The target is dephospho-CoA kinase from Muribaculaceae, with this sequence: MASRLIAITGGIGSGKSVVSRILKVMGYAVYDTDTQARRLMNQSADVKARLVACFGPEIYHNGLLNAPRLSQIVFGNNEALSCLNGIVHPAVRCDLRQWAGRCQSRYAFVETALLYESRLCDIVDSIWKVTAPLTTRVQRVMARNGLTEAEVLARIEAQAAEDRVNEKTHIIVNDGIEALLPQVMRLLK

The starting binder was this nanobody: QVQLVESGGGSVQAGGSLRLSCAASGSTLSNLDLAWFRQAPGKGREGVAVIIGGPHVSDAVKGRFTISQDNAKNTLYLQMNSLKPEDTAMYYCAAEDKDEKSFLQQFRMNFDYWGQGTQVTVSS

Predicted starting complex, target first:
Amino acid sequence: MASRLIAITGGIGSGKSVVSRILKVMGYAVYDTDTQARRLMNQSADVKARLVACFGPEIYHNGLLNAPRLSQIVFGNNEALSCLNGIVHPAVRCDLRQWAGRCQSRYAFVETALLYESRLCDIVDSIWKVTAPLTTRVQRVMARNGLTEAEVLARIEAQAAEDRVNEKTHIIVNDGIEALLPQVMRLLK
Amino acid sequence: QVQLVESGGGSVQAGGSLRLSCAASGSTLSNLDLAWFRQAPGKGREGVAVIIGGPHVSDAVKGRFTISQDNAKNTLYLQMNSLKPEDTAMYYCAAEDKDEKSFLQQFRMNFDYWGQGTQVTVSS
């Protein structure tokens, strides 16, 4: 039987990386979509060939992705961005399935900021959404980044498409008052 | 609060030049990814130029427009040469904080901060 696949998600200021760190310390496998997307774009022959077909060979230098150049190419170009996402998101989904199939524990975790956009929501068995009260998230981001309240609220609103709760979703509260470990332990039962 | 204020717009005849400025406050330009966008009447907003890993301009303005920044003055510039009537648009300065980007997010190009715009009108 394959591992149960659990997504860890959360918006700016939620602290989802802290939950991922707790799980890693406990010995659980955590797939970081950002790290693995970077690996696939640099090391997968199929992904590289598809990216070169869309964007030309100049997005690579000595076999490594020229990320600033790719960013320039997709800048203000919805068709180019769609081509990029149409290559990378399916590659990540496929790689995640293979990785999860190799996992031998009861649970395997995937950390993502792009759960719905990447359609990883369709693959996972459940979702752990790390959240905090709006005021707490705003204050954390203001203090961390030196932004105004209005700037932080705009960033939170820009993430609205990823700010969802469905029947697969379990909430972890990271408000600085409730301990995270007991919540994680309850969900692992 | 990052505030962006454009200036330097105006009317010019085809073939002429203008230099747009975008004064930033609330953060230093070195902490920001910076861009110019434009919107002609009845059309969608389109990217004109960006500074990400160096300056880049769109194909529509290649060879005619140059984006640059002056960190001492905390100001972004768009030098527009050989202007054409189709360059007529409202021009917007846009910025996003570099430190908030993950690897995949650097390609999303979702600018958080926008100026009010400055009008450029090119007559034939």
């Amino acid at each position: 039987m394959a591992s149960r696949l659990i997504a860890i998600t959360g918006g700016i200021g939620s602290g989802k990386s802290v939950v991922s760190r707790i799980l890693k310390v406990m010995g659980y496998a955590v797939y970081d979509t950002d790290t693995q997307a970077r690996r696939l774009m640099n090391q997968s022959a199929d992904v590289k060939a598809r990216l070169v077909a869309c964007f030309g060979p100049e997005i690579y230098h000595n076999g490594l992705l020229n990320a600033p150049r790719l960013s320039q190419i997709v800048f203000g170009n919805n068709e180019a961005l769609s081509c990029l996402n149409g290559i990378v998101h399916p590659a990540v989904r496929c790689d995640l399935r293979q990785w999860a199939g190799r996992c031998q524990s009861r649970y395997a975790f995937v950390e993502t900021a792009l759960l719905y956009e990447s359609r990883l929501c369709d693959i996972v068995d459940s979702i752990w959404k790390v959240t905090a009260p709006l005021t707490t998230r705003v204050q954390r981001v203001m203090a961390r980044n030196g932004l105004t309240e209005a700037e932080v609220l705009a960033r939170i609103e820009a993430q609205a498409a990823e700010d969802r709760v469905n029947e697969k979703t379990h909430i972890i509260v990271n408000d600085g008052i409730e301990a995270l470990l007991p919540q994680v332990m309850r969900l692992l039962k | 609060q990052v505030q962006l204020v454009e200036s330097g717009g105006g009317s010019v005849q085809a073939g002429g030049s203008l230099r747009l400025s975008c004064a930033a406050s609330g953060s230093t330009l070195s902490n920001l990814d910076l861009a110019w966008f434009r919107q002609a009447p009845g059309k969608g907003r389109e990217g004109v130029a960006v500074i990400i890993g160096g300056p880049h301009v769109s194909d529509a303005v290649k060879g005619r427009f140059t984006i640059s920044q002056d960190n001492a003055k905390n100001t972004l510039y768009l030098q527009m040469n050989s202007l054409k009537p189709e360059d007529t648009a409202m021009y917007y300065c846009a910025a996003e904080d570099k430190d908030e980007k993950s690897f995949l997010q650097q390609f999303r190009m979702n600018f958080d901060y926008w100026g009010q715009g400055t009008q450029v009108t090119v007559s034939s």

The site was largely helical. The binder's CDR3 set Phe103 and Phe107 against a mostly nonpolar surface including target Met41, Leu65, Leu70 and Leu84, hydrogen-bonded to target Asp34, and formed salt bridges with target Glu117 and Arg155. CDR2 lay along target Gln72, while binder Ala35, Phe37, Val50, Met109 and Phe111 surrounded target Phe75.

All structures and binding outcomes here were computed, not measured. Numbering runs sequentially along each chain and follows no antibody scheme. The template is the best design at each point.

## Design 1

Against the starting template, P55L+F103G+Q106R+R108N lost heavily on predicted affinity. It could not be placed reliably on the target, so only the old contacts offered clues. Glycine removed the Phe103 ring that had rested on target Ala37, Arg38, Met41 and Leu65, and asparagine removed the charge paired with target Glu117. Either loss could have mattered.

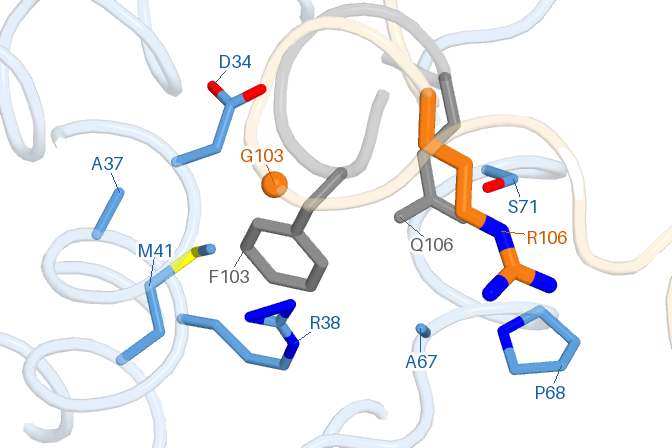
F103G and Q106R near target Asp34, Arg38, Met41 and Ser71, with old side chains gray, new ones orange and target residues blue. Here and below, any dashes link polar atoms that lie close in one sampled model; the description keeps to bonds found in a majority of the models.

## Design 2

With D97H+D99K, engagement with the target was predicted to be enhanced. Neither CDR3 aspartate had held a steady contact. Binder His97 made none either, and Lys99 only grazed target Asn145 and Arg155, although binder Tyr113 gained a hydrogen bond to target Glu151. Less negative charge near that glutamate may have helped, but the contacts explained little. This became the template.

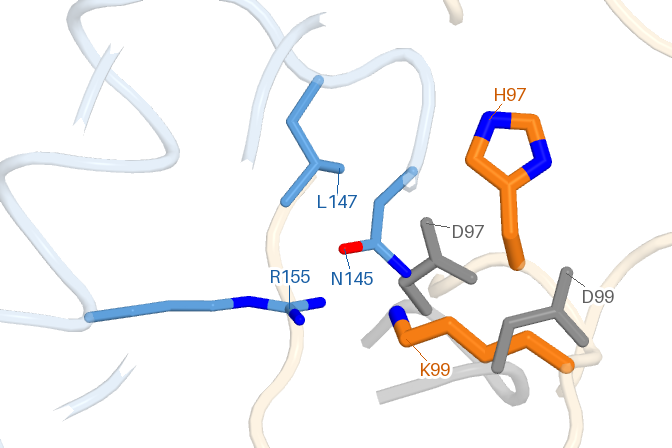
D99K and D97H with target Asn145, Leu147 and Arg155.

## Design 3

Upon V50F+G53Q+L104V, the modelled complex formed less readily. In CDR2, Phe50 reached target Gln72 as well as Phe75, and Gln53 found no steady partner. Binder Ile52 lost its hold on target Pro68, Ser71 and Gln72, suggesting that added bulk had displaced the loop. In CDR3, Val104 kept the backbone bond to target Asp34 but left Ala37. New polar contacts elsewhere did not make up the difference.

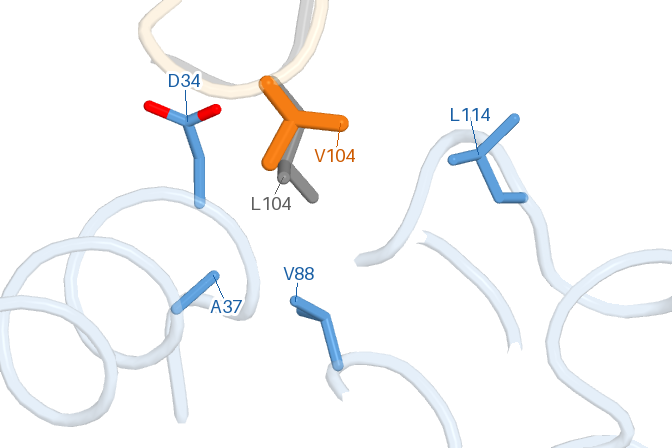
L104V with target Asp34, Ala37, Val88 and Leu114.

## Design 4

For L32Y+H56Y+H97N, binding was expected to rise. Previously idle positions joined the interface: Tyr32 in CDR1 and Asn97 in CDR3 both hydrogen-bonded to target Glu151, whose carboxylate suits neutral donors. Asn97 also touched target Leu147 and made a backbone bond to Arg155. In CDR2, Tyr56 leaned on target Arg69 and Gln72, giving up histidine's hydrogen bonds to them. No change could be credited alone, and all three entered the template.

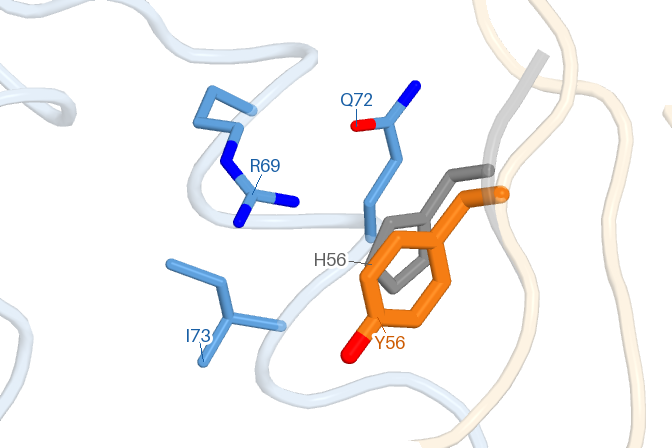
H56Y beside target Arg69, Gln72 and Ile73.

## Design 5

Compared with the template, V50M+F103L+F107L+Y113I fell far behind on computed affinity. In CDR3, Leu103 no longer reached target Ala37 or Met41, and Leu107 lost target Ala67, so hydrophobicity without the broad rings may have been insufficient. Ile113 could not keep tyrosine's hydrogen bonds to target Thr148 and Glu151. Binder Met50 reached target Ser71, while binder Ile52 again lost it.

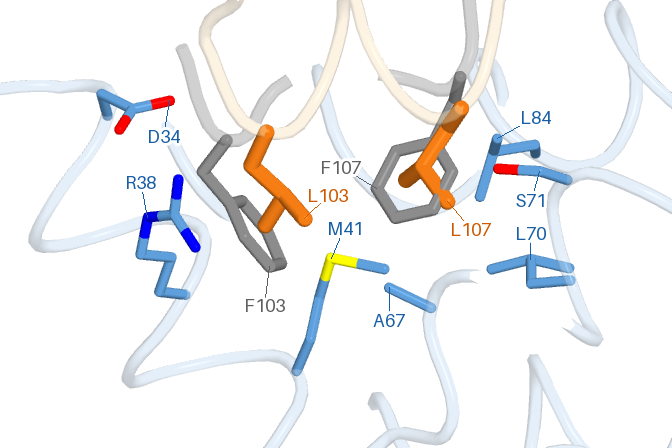
F107L and F103L among target Arg38, Met41, Ala67, Leu70 and Leu84.

## Design 6

When the binder took on V50Y+G53S+G54R+D112T, its predicted engagement was severely impaired. Binder Arg54 lost glycine's backbone bond to target Gln72, and Ile52 slipped off target Ser71, consistent with a crowded CDR2. In CDR3, neutral Thr112 touched target Ala154 but surrendered the salt bridge to Arg155. Binder Glu96 picked up that arginine, so the blame could not simply be laid on a lost charge pair.

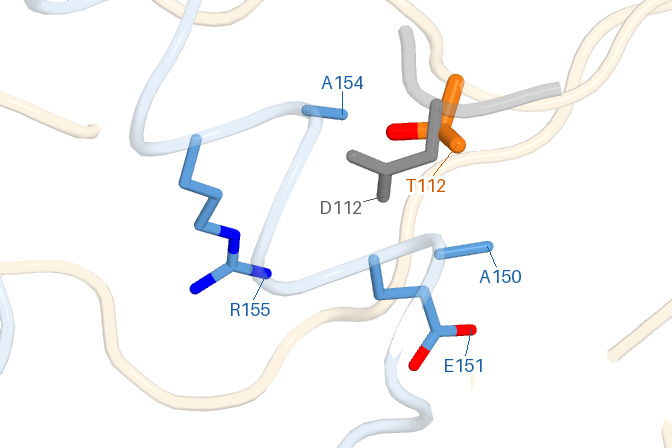
D112T with target Ala150, Glu151, Ala154 and Arg155.

## Design 7

After S102K+L104W, the complex was predicted to form about as readily as before. In CDR3, Trp104 kept the backbone bond to target Asp34 and spread across Met41, Leu84, Val88, His89 and Leu114, showing room for a large ring. However, binder Lys102 lost serine's hydrogen bond to target Asp34, and binder Met109 left target Phe75. Gains and losses may have cancelled, and the template stayed.

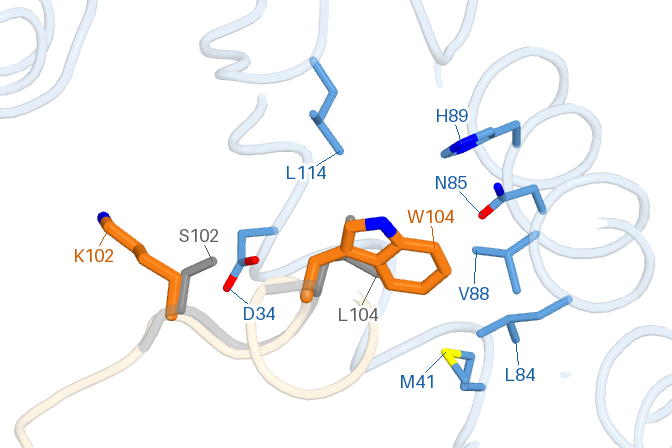
L104W and S102K with target Asp34, Met41, Leu84, Val88, His89 and Leu114.

## Design 8

For I52K+Y56R+Q106E+N110Y, expected binding fell sharply. Binder Arg56 sat close to target Arg69, a likely source of repulsion, and Lys52 added more positive charge to CDR2 while losing target Pro68. In CDR3, Glu106 kept its backbone bond to target Ser71, and Tyr110 settled against target Arg155 and Ala158. The bond from binder Tyr32 to target Glu151 disappeared.

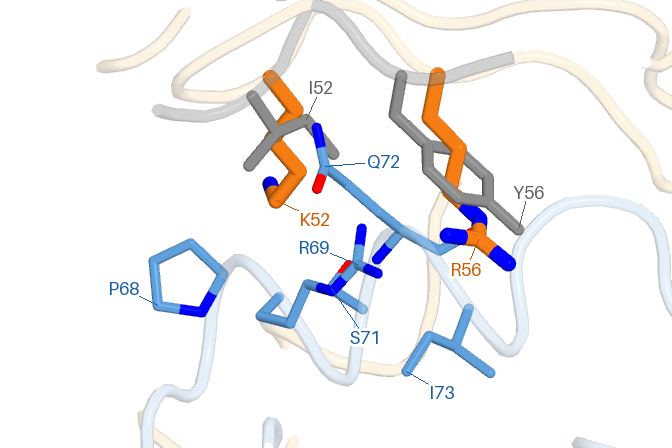
Y56R and I52K along target Pro68, Arg69, Ser71, Gln72 and Ile73.

## Design 9

Against the template, G54D+Y56L lost on modelled affinity. Binder Asp54 retained the backbone bond to target Gln72, while Leu56 touched Gln72 but no longer target Arg69. A flat aromatic ring is a good partner for arginine's planar end, so losing the tyrosine was a plausible cause, though a cost from the new aspartate could not be excluded.

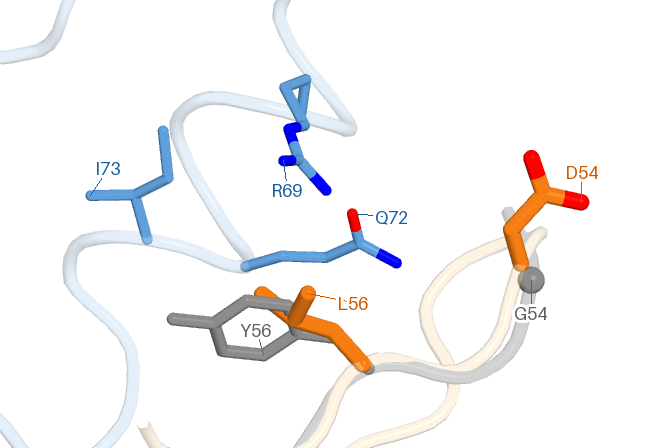
Y56L and G54D beside target Arg69, Gln72 and Ile73.

## Design 10

With E96K+F103Y+L104R+N110T, engagement was predicted to be greatly weakened. Binder Tyr103 hydrogen-bonded to target Asn85 and met Val88, keeping Met41 but leaving Ala37, Arg38 and Leu65. Its hydroxyl may have drawn the ring out of place. Binder Arg104 lost the backbone bond to target Asp34, while Lys96 and Thr110 made little or no contact. Bonds from binder Tyr32 to target Glu151 and from binder Asn97 to target Arg155 also vanished.

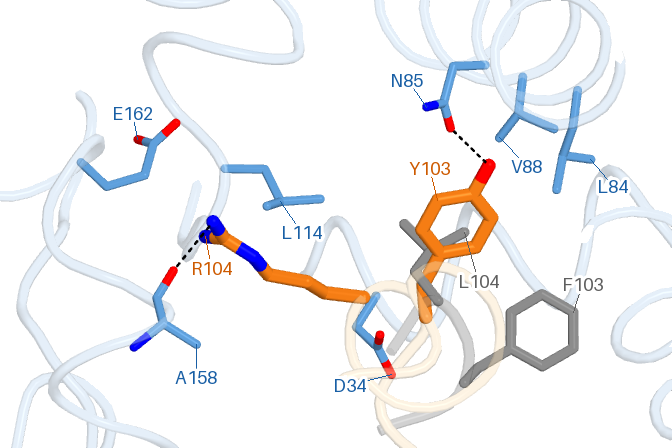
F103Y and L104R with target Asp34, Asn85, Val88 and Leu114.

## Design 11

Upon Y56M+E96K+N97M+F107G, the computed complex formed far less readily, and no dependable binding arrangement emerged. Binder Phe107 had nestled among target Ala67, Leu70, Ser71 and Leu84, a space glycine cannot fill. Methionine also lacked the amide with which binder Asn97 could bond to target Glu151. These were likely costs, but the four changes could not be separated.

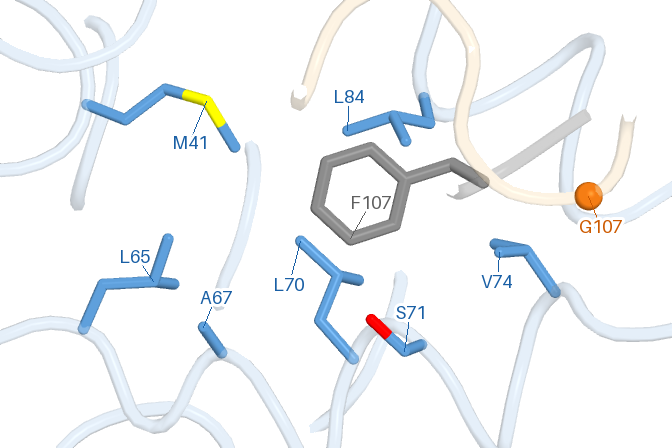
F107G with target Met41, Ala67, Leu70, Ser71 and Leu84.

## Design 12

For G54Q+Y113R, binding was expected to hold roughly level. Binder Gln54 preserved the backbone bond to target Gln72. Arg113 gave up tyrosine's bonds to target Thr148 and Glu151, and binder Asp112 lost its salt bridge to target Arg155. New backbone bonds from binder Lys99 and Glu100 to that arginine may have compensated, or the lost contacts may have contributed little. The template was kept.

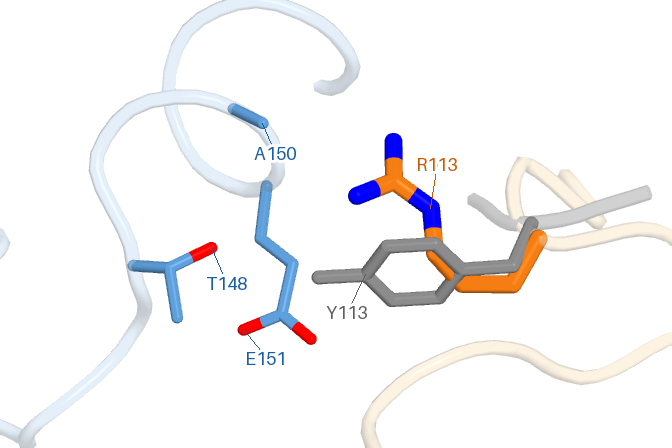
Y113R near target Thr148, Ala150 and Glu151.

## Design 13

Set against the template, P55A+Y56F+N97W came out lower on predicted affinity. Binder Ala55, like proline, only brushed target Gln72. Phe56 lost target Arg69, hinting that tyrosine's hydroxyl mattered to that contact as well as its ring. In CDR3, Trp97 lay against target Leu147 and Arg155 but made none of asparagine's hydrogen bonds, probably a poor exchange on this charged surface.

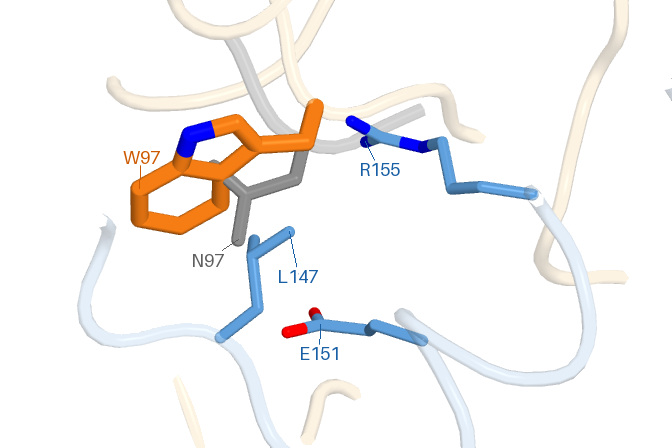
N97W with target Leu147, Glu151 and Arg155.

## Design 14

Once the binder carried L104P+R108S+Y113W, its modelled engagement was badly impaired. Proline has no backbone NH to donate, and binder Pro104 lost the bond to target Asp34. Short, neutral Ser108 could neither pair with target Glu117 nor reach Leu114. Binder Trp113 shifted from target Thr148 and Glu151 to Asn145 and Gly146. Since design 12 had tolerated losing Tyr113, the other two changes were the stronger suspects.

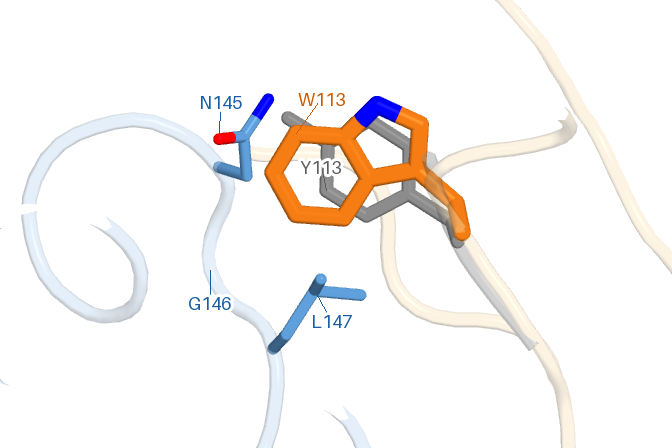
Y113W near target Asn145, Gly146 and Leu147, with the old binder overlaid on the new pose.

## Design 15

Following K99E+F103M, the complex was predicted to form less readily. Binder Glu99 gained a salt bridge to target Arg155, but binder Asn97 lost its backbone bond to the same residue. Flexible Met103 kept most of phenylalanine's contacts, missing target Leu65. Binder Tyr32 and Ser102 also lost their hydrogen bonds to target Glu151 and Asp34, respectively. The new charge pair apparently did not repay these losses.

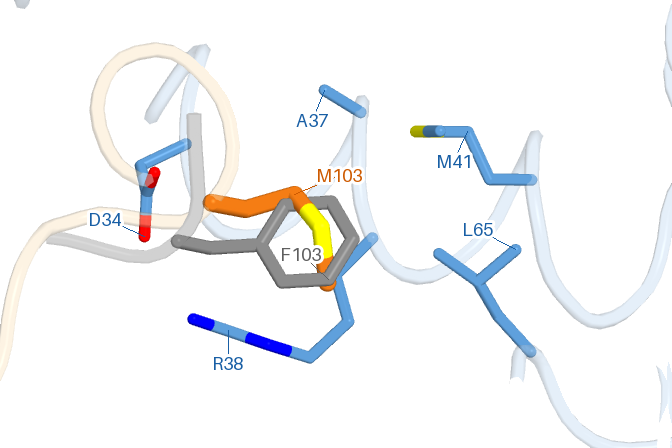
F103M among target Asp34, Ala37, Arg38, Met41 and Leu65.

## Design 16

For N31D+G54S+V57A+M109H, expected binding rose. In CDR3, His109 kept methionine's contact with target Phe75 and added hydrogen bonds to the side chain and backbone of target Ser71. In CDR2, Ser54 supplemented the backbone bond to target Gln72 with one from its hydroxyl. Framework Gly47 also bonded to the backbone of target Gly76. Binder Asp31 and Ala57 had no lasting contacts, making His109 and Ser54 the likelier contributors. All four changes were kept.

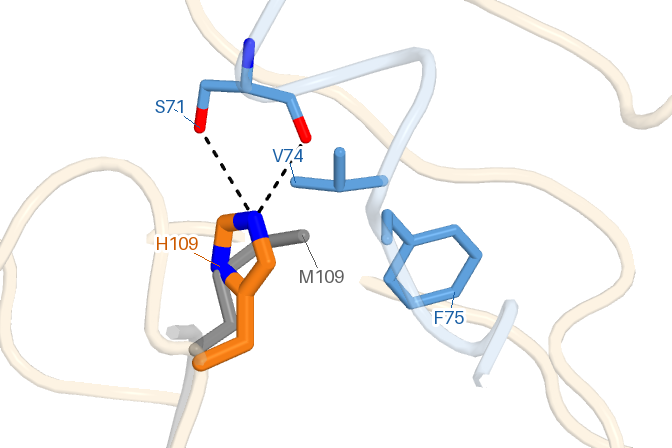
M109H beside target Ser71, Val74 and Phe75.

## The resulting binder

Design 16 was the best overall, with a confidently modelled interface and far better predicted binding than the start. It carried N31D+L32Y+G54S+H56Y+V57A+D97N+D99K+M109H.

Its sequence was: QVQLVESGGGSVQAGGSLRLSCAASGSTLSDYDLAWFRQAPGKGREGVAVIIGSPYASDAVKGRFTISQDNAKNTLYLQMNSLKPEDTAMYYCAAENKKEKSFLQQFRHNFDYWGQGTQVTVSS

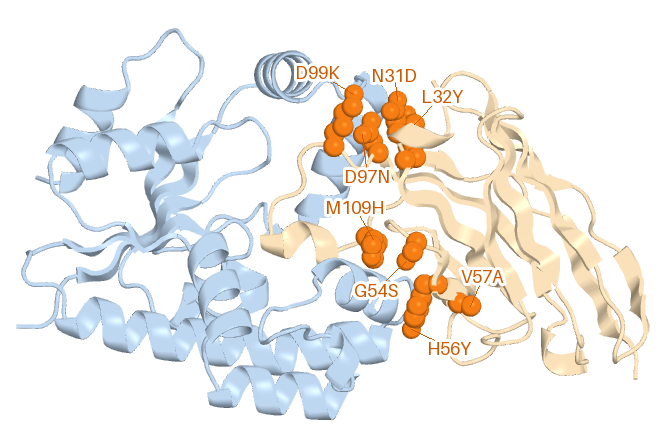
The whole final complex, with the target pale blue, the binder pale orange and side chains that differ from the start as orange spheres.

## What this target wants

The predictions favored a CDR3 anchored by phenylalanines at 103 and 107, with Arg108 paired to target Glu117 and the backbone at 103 and 104 bonded to target Asp34. Every design replacing either ring or that arginine did worse, though always alongside other changes. Position 104 accommodated leucine or tryptophan, whereas designs with valine, arginine or proline there fell behind.

Around that core, they favored neutral hydrogen-bonding side chains: Tyr32 and Asn97 toward target Glu151, Ser54 toward target Gln72, and His109 between target Ser71 and Phe75. Tyrosine was preferred at binder 56, and lysine rather than an acid at 99. Binder Tyr113 appeared more negotiable.

Target Phe75 was best served by the existing nonpolar surround of binder Ala35, Phe37, Val50 and Phe111. The predictions argued against enlarging Val50, which always coincided with binder Ile52 leaving target Ser71, against adding positive charge to CDR2 near target Arg69, and against trading the hydrogen bonds of binder Asn97 for bulk.